# Minibinder variants against a drug:proton antiporter

The target is a drug:proton antiporter from Alphaproteobacteria.

Target sequence: MSLSISVTEDLETCFALRHQVFVEEQGVPVEEEQDALDGSATHLLALQDGVPVGTARIVFNGNTAKIGRVCVLSSTRGTGLGAKLIEAAVDAARARPGVTKAKLGAQIHALGFYEKLGFTAFGPVYDDAGIDHRDMVRDFT

Starting binder: MSEEERERRIEELKRMLQMAFSDPGLSSREKLRILEEIIERLKDLGLTDNEIFDMFMIYSKGAMLQ

Computed backbone of the complex, before any changes:
């Protein structure tokens, strides 16, 4: 079995994965899932034996990379793919000149998992889609 | 336990996790309680933190946009 995770220009495949997970599985309204940042963002695609299985999005603003839209197909969950996808997104971010940190929003019960990936929580607790969250940052040094 | 029984239990827990995340009738507190119980059961079955992590966090879109 081979796994590859890389930056891609294949937005249609990334959007299809997001649609399956966020719209079909989680019930996000279709008109809210994509936004104006998608066209200029960096997108990662995970392929398992050549089959699309996961994606992530990076939006750059100044020295900060915001990682989001992270999803994996339900059939691949429990394999550690999500952590690998976040690490690949961090790697892509730190390779970009001038970027010094990665940020994401984390569900409050997942803070410990993100901490093991090098992120540190900051700022206030906030509600998003009925679940408490905090922002987290991983500084590059 | 047999490897077949372990895998059956893991798949059942994965389905319960998906249902909890998608159930509009559950309060935030009820979802958190169910998630914590499922996470403990997965640990008992020998899954690593990284394996558990992608089972519940990765398919939820809302947290990753901020």
């Amino acid at each position: 079995m081979s796994l590859s995770i890389s930056v891609t220009e294949d937005l249609e495949t990334c959007f299809a994965l997001r649609h399956q997970v966020f719209v079909e599985e989680q019930g996000v309204p279709v008109e809210e899932e994509q936004d104006a940042l998608d066209g200029s963002a960096t997108h990662l695609l995970a392929l398992q034996d050549g089959v699309p299985v996961g994606t992530a999005r990076i939006v750059f603003n100044g020295n900060t990379a915001k990682i989001g839209r992270v999803c994996v197909l339900s059939s691949t969950r429990g394999t550690g793919l999500g952590a690998k996808l976040i690490e690949a997104a961090v790697d892509a971010a730190r390779a970009r000149p001038g970027v010094t940190k990665a940020k994401l929003g984390a569900q409050i019960h997942a803070l410990g998992f993100y901490e093991k990936l090098g992120f540190t929580a900051f700022g206030p607790v906030y509600d998003d889609a009925g679940i408490d969250h905090r922002d987290m940052v991983r500084d590059f040094t | 336990m047999s490897e077949e029984e372990r895998e059956r239990r893991i798949e059942e827990l994965k389905r319960m996790l998906q249902m909890a995340f998608s159930d509009p009738g559950l309060s935030s507190r009820e979802k958190l309680r169910i998630l914590e119980e499922i996470i403990e059961r997965l640990k008992d079955l020998g899954l690593t933190d990284n394996e558990i992590f992608d089972m519940f966090m990765i398919y939820s879109k809302g947290a990753m946009l901020q």

All structures and changes in binding described here are predicted, not measured.

## 1. Position 61

Q: The binder's loop residue K61 only grazes target Q26, V28 and E32. Would K to Y at position 61 loosen the binder's hold?

A: Unlikely; the predicted hold is about the same, so the starting design remains the baseline. Y61 rests against target F22, R69 and V70, but lost hydrogen bonds to the target backbone at R77 and G78 may offset that gain.

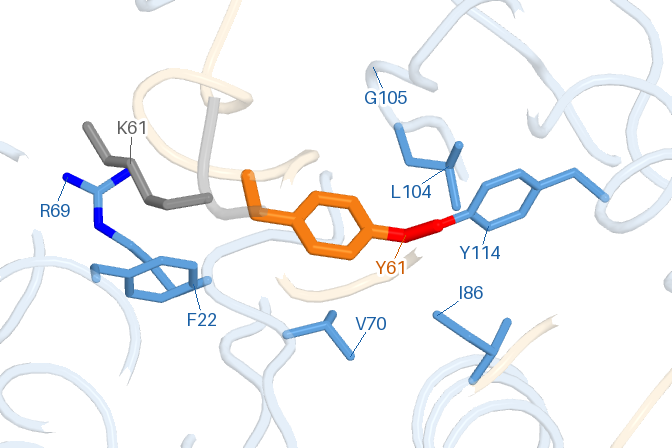
K to Y at position 61, with the old side chain gray, the new one orange, and target residues including F22, R69 and V70 blue. Each close-up shows one of several predicted models, with close polar atoms joined by dashes; the discussion ignores those that don't recur across predictions.

## 2. Position 53

Q: In binder helix 3, F53 nestles among target A83, I86, F113, Y114 and L117. Is the variant with F to Y at position 53 worse at binding than the baseline?

A: Yes, it is predicted to be worse and is dropped. It cannot be placed reliably, but this largely nonpolar pocket probably disfavors a buried hydroxyl.

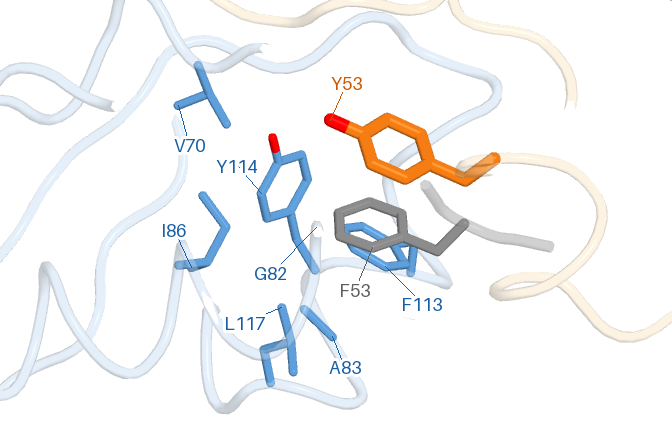
F to Y at position 53, with target A83, I86, F113 and Y114.

## 3. Position 60

Q: The binder's loop residue S60 brushes target F22 and Q107. Would S to G at position 60 hurt how the binder sticks?

A: No real effect is predicted, and the baseline stands. G60 only skims target Q26 and Q107, suggesting that neither residue contributes much in this pose.

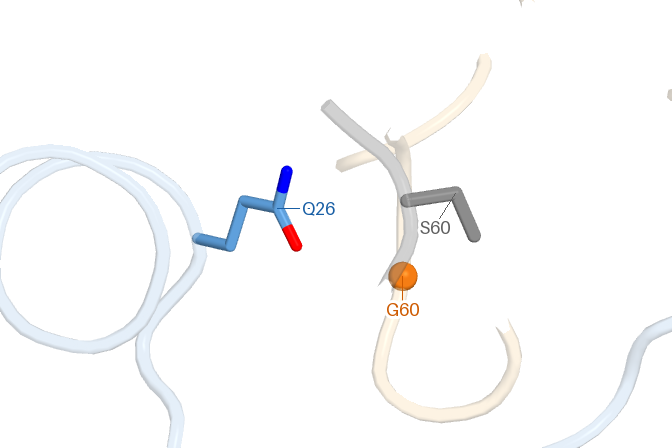
S to G at position 60 near target Q26, with the old binder overlaid on the new pose.

## 4. Positions 14 and 64

Q: K14, in binder helix 1, lies against target R77 and hydrogen-bonds to its backbone, while loop residue M64 hardly reaches target R69. Would you expect K to W at position 14 with M to Y at position 64 to help engagement?

A: No, the pair is predicted to hinder it and is set aside. Lysine's hydrogen bond may be missed, but with no dependable pose, neither substitution can be singled out.

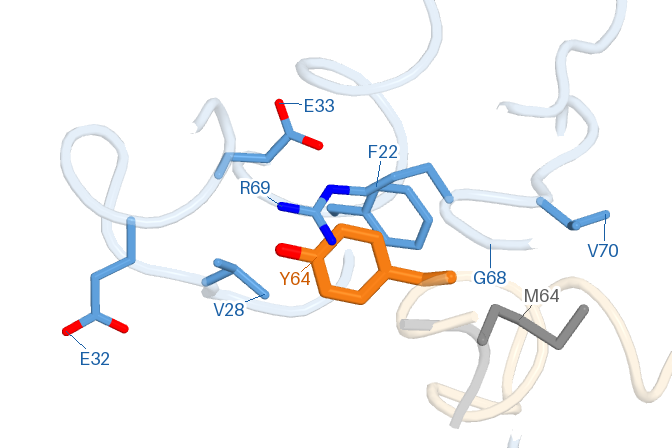
M to Y at position 64, overlaid on the baseline pose near target F22, V28 and R69.

## 5. Position 63

Q: The binder's loop residue A63 shares a backbone-to-backbone hydrogen bond with target G105. Does A to G at position 63 make a better binder?

A: No, predicted binding is about the same, so alanine stays. The G63 backbone bonds to target Y126 instead, plausibly an even trade.

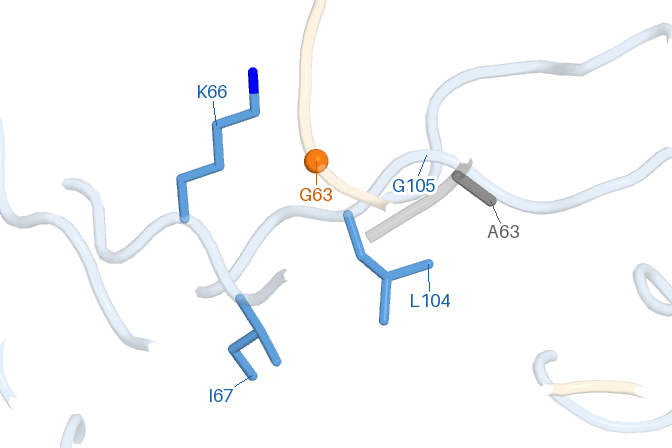
A to G at position 63 near target L104 and G105, with the old binder overlaid on the new pose.

## 6. Positions 51 and 56

Q: In binder helix 3, E51 meets target G78 and T79, and F56 covers target H109, A110 and F113. Would E to K at position 51 with F to M at position 56 compromise the hold?

A: Yes, the predicted hold weakens, and neither is kept. The pose is uncertain; the charge reversal near target R77, the lost aromatic ring, or both could be responsible.

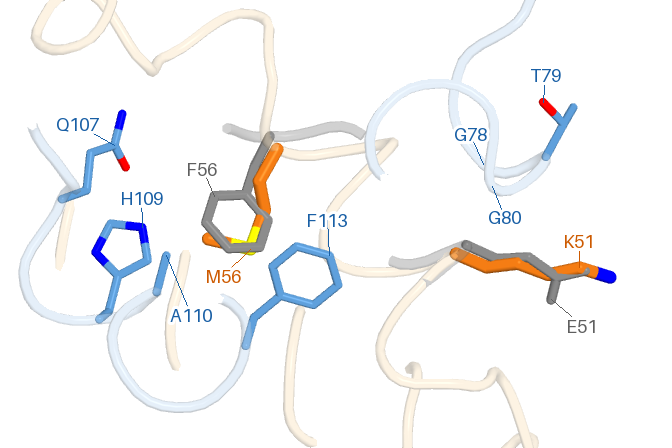
E to K at position 51 and F to M at position 56, with target G78, T79, H109 and F113.

## 7. Position 32

Q: L32, in binder helix 2, leans on target H109. Does L to R at position 32 leave binding worse than the baseline's?

A: No, the two are predicted to be comparable, and leucine stays. R32 contacts target I108 instead, so arginine's long stem may stand in for a nonpolar side chain.

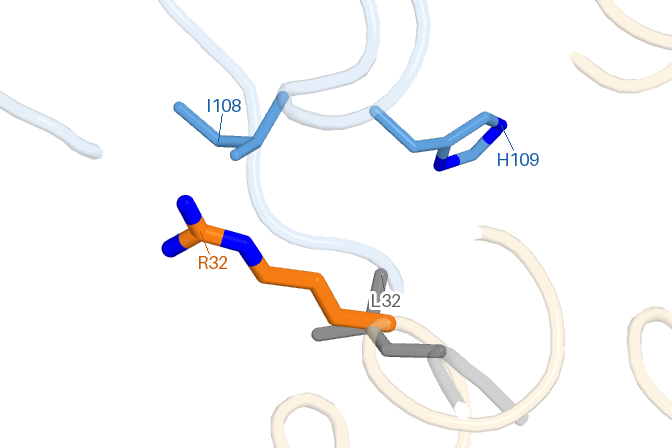
L to R at position 32, with target I108 and H109.

## 8. Position 57

Q: M57, in binder helix 3, makes only glancing contact with target Y114. Would M to L at position 57 hurt how the binder sticks?

A: No, it is actually predicted to help, and this variant becomes the baseline. The pose shifts: L57 settles against target V70 and V72, its backbone hydrogen-bonds to target Q26, and binder Y59 reaches target F22 and V28. Leucine's shorter, branched shape probably fits the valine patch better than flexible methionine.

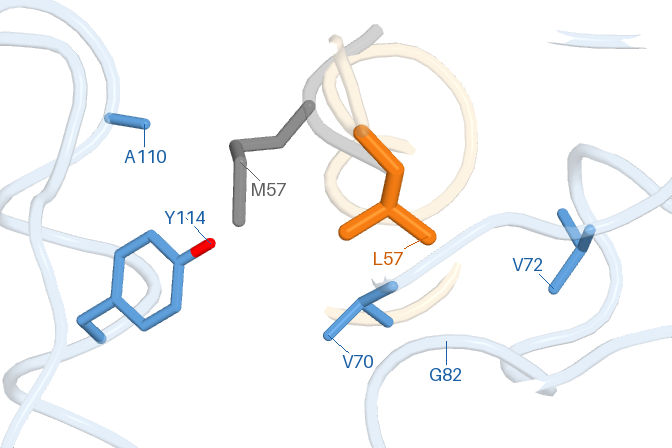
M to L at position 57, with target V70, V72 and Y114.

## 9. Position 55

Q: M55, in binder helix 3, now only brushes target R77 and G78. Would you expect M to I at position 55 to help engagement?

A: No, it is expected to hinder it and is dropped. I55 sits closer against both residues, but the pose moves, and binder F56 and L57 lose their backbone hydrogen bonds to target Q107 and Q26, respectively. Branching next to the backbone may disturb how the helix sits.

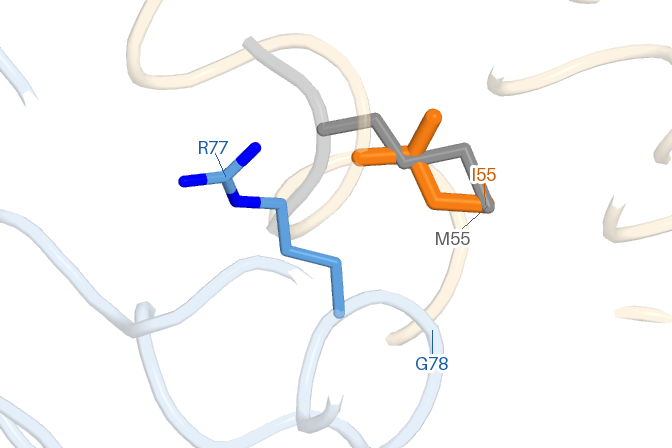
M to I at position 55, with target R77 and G78.

## 10. Position 60

Q: In this baseline, the backbone of binder S60 hydrogen-bonds to target R69. Does S to G at position 60 make a better binder here?

A: No, a worse one by prediction, so serine stays. G60 merely grazes target Q26 and Q107, and binder F56 and L57 lose their backbone bonds to the target. A more flexible loop may unsettle the neighboring helix.

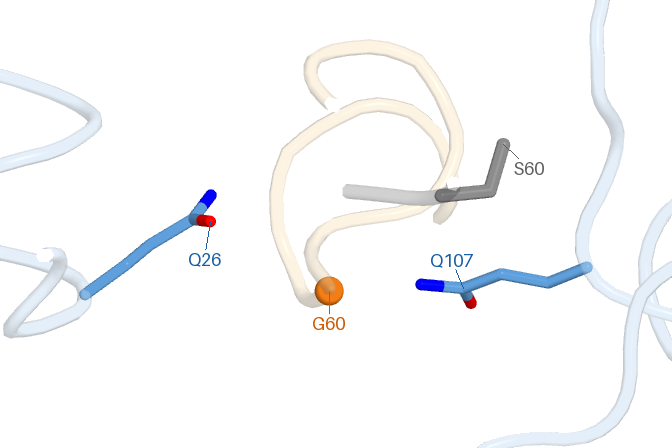
S to G at position 60 near target Q26 and Q107, with the old binder overlaid on the new pose.

## 11. Position 53

Q: Binder F53 is now enclosed by target G82, A83, I86, F113, Y114 and L117. Would F to Y at position 53 compromise this baseline's hold?

A: Yes, the predicted hold is far weaker, and the variant is rejected. No trustworthy pose emerges, but the result again suggests a pocket that resists added polarity or length.

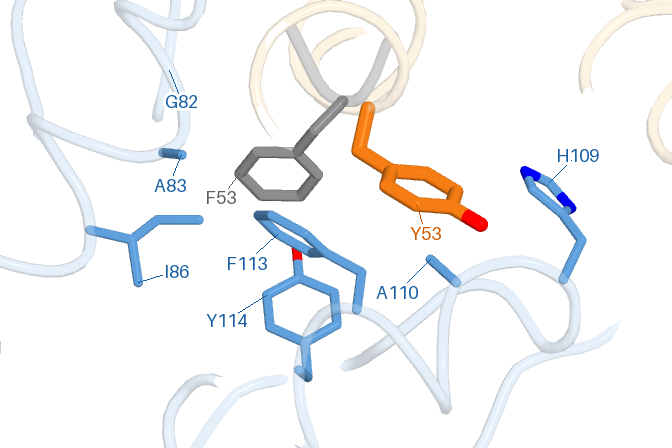
F to Y at position 53, with target G82, I86, F113 and Y114.

## 12. Position 35

Q: L35, in binder helix 2, touches target H109. Is the variant with L to A at position 35 worse at binding than the baseline?

A: No, it is predicted to be better and takes over as the baseline. A35 still touches target H109, while binder L65 loses contact with target K66. A smaller side chain might ease crowding, but the contacts do not explain the gain.

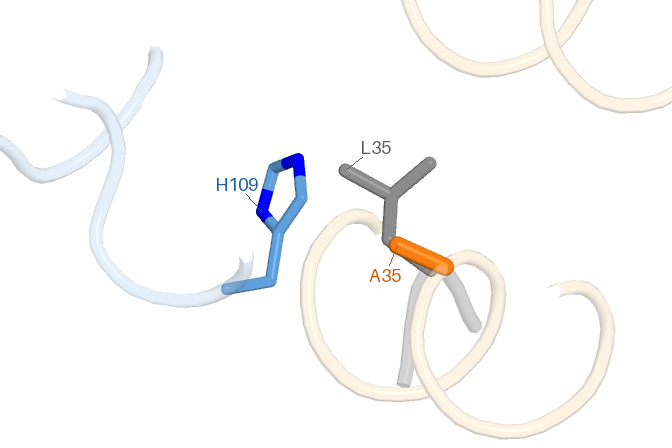
L to A at position 35, with target H109.

## 13. Positions 59 and 65

Q: Y59, in binder helix 3, lies against target F22, V28, E33 and R69 and hydrogen-bonds with Q26 and E32. The binder's loop residue L65 meets target Y126 and D135. Would Y to I at position 59 with L to M at position 65 hurt binding?

A: Yes, the pair is predicted to hurt badly and is discarded. I59 finds no lasting contact, and M65 scarcely reaches target G105. Both positions lose packing, so either could account for the drop.

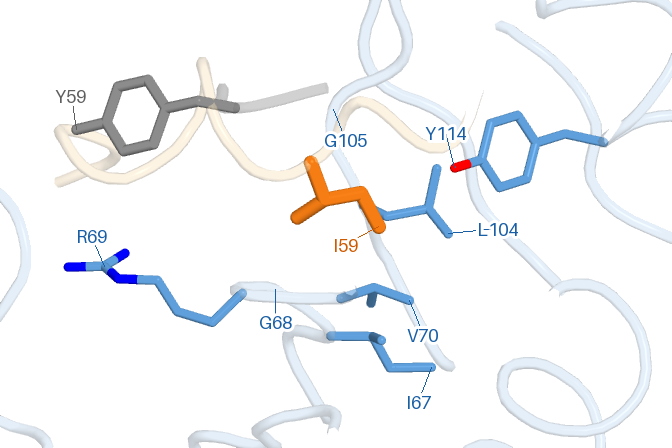
Y to I at position 59 near target R69, V70 and Y114, with the old binder overlaid on the new pose.

## 14. Positions 54 and 57

Q: In binder helix 3, D54 hydrogen-bonds to the target backbone from G78 through G82, while L57 contacts target V70, V72 and Q26. Would you expect D to T at position 54 with L to V at position 57 to help engagement?

A: No, predicted engagement is far poorer, with no reliable pose, and the baseline stands. Aspartate suits the backbone amides exposed where a target helix begins, a role neutral threonine may fill poorly. Valine may also be too short at 57; the effects cannot be separated.

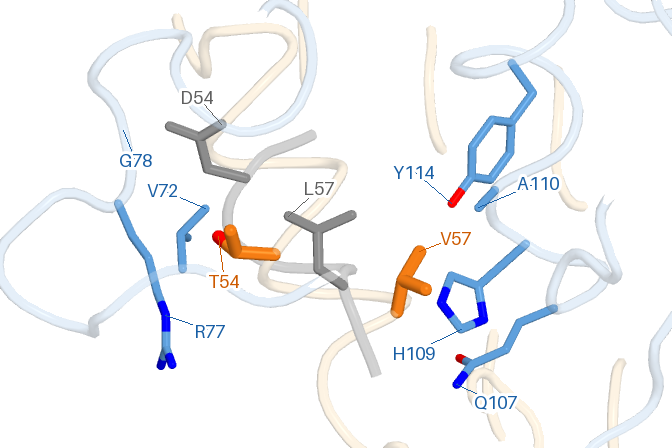
D to T at position 54 and L to V at position 57, with target V72, R77 and G78.

## 15. Positions 53 and 55

Q: Binder F53 fills the pocket around target I86, F113 and Y114, and binder M55 rests on target R77. Does F to L at position 53 with M to F at position 55 make a better binder?

A: Yes, the prediction improves, and both enter the baseline. L53 contacts target A83, F113 and Y114, F55 covers target R77 and G78, and the backbone of binder F56 gains a hydrogen bond to target Y114. Leucine keeps the pocket nonpolar, and a flat ring may suit the arginine, but neither substitution is tested alone.

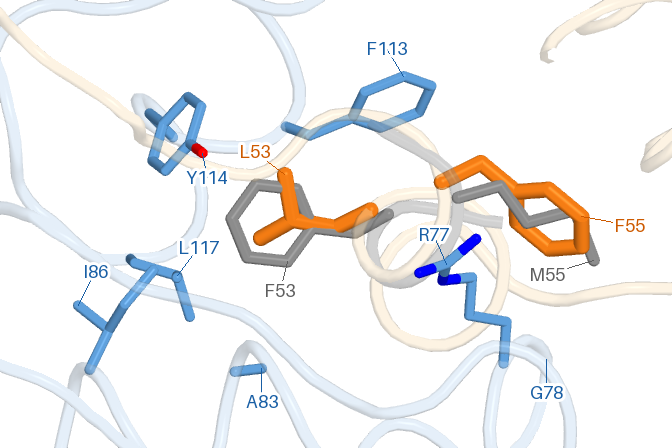
F to L at position 53 and M to F at position 55, with target R77, G78, F113 and Y114.

## 16. Position 60

Q: The backbone of binder S60 still hydrogen-bonds to target R69. Would S to G at position 60 compromise this baseline's hold?

A: Unlikely; the hold is predicted to tighten, and the variant becomes the baseline. The pose shifts, the G60 backbone bonds to target Q26, and binder E7 and K14 form salt bridges with target R77 and E25, respectively. Since glycine is neutral or harmful in earlier baselines, its flexibility probably pays off only with the intervening substitutions.

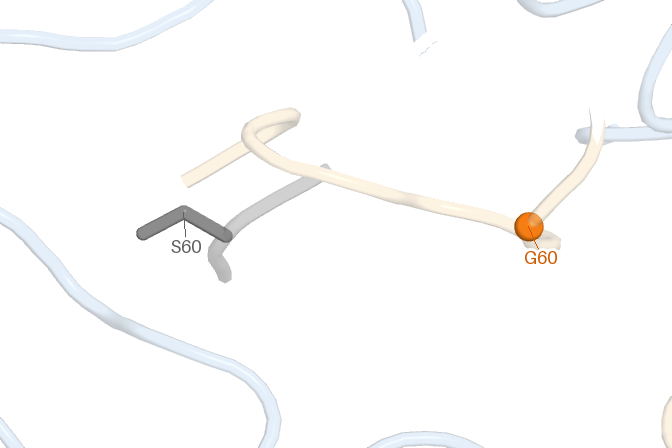
S to G at position 60, with the old binder overlaid on the new pose and no target residue near enough to draw.

## The best design

The best design carries L to A at position 35, F to L at position 53, M to F at position 55, M to L at position 57 and S to G at position 60. It is predicted to bind far better than the start, and its interface is modelled with confidence.

Final binder: MSEEERERRIEELKRMLQMAFSDPGLSSREKLRIAEEIIERLKDLGLTDNEILDFFLIYGKGAMLQ

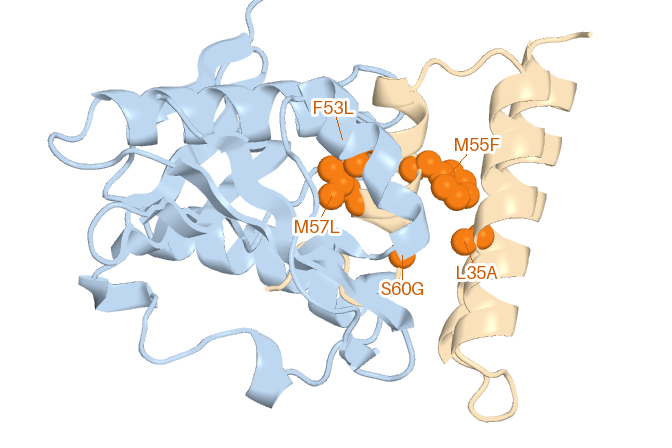
The final complex, with the target pale blue, the binder pale orange and the substituted side chains as orange spheres.

## What this target wants

The predictions favor an interface built around binder helix 3. It needs a nonpolar side chain at 53 against target A83, F113 and Y114, aspartate at 54 for the target backbone from T79 to G82, and leucine at 57 beside target V70. Phenylalanine at 55 is supported only together with leucine at 53.

Around this core, binder F21, L32, A35, I39 and F56 give target H109 a nonpolar surround, with alanine preferred to leucine at 35. Charged binder residues E7, K14 and D49 pair with target R77, E25 and K116, respectively. In the binder's tail, M64 and L65 cover nonpolar target residues including V70 and F22, while glycine at 60 helps only in the final setting.

The predictions disfavor tyrosine at 53 and isoleucine at 55. They also argue against the paired substitutions tried at 14 and 64, at 51 and 56, and especially at 59 and 65 and at 54 and 57, though the share of each partner is unknown.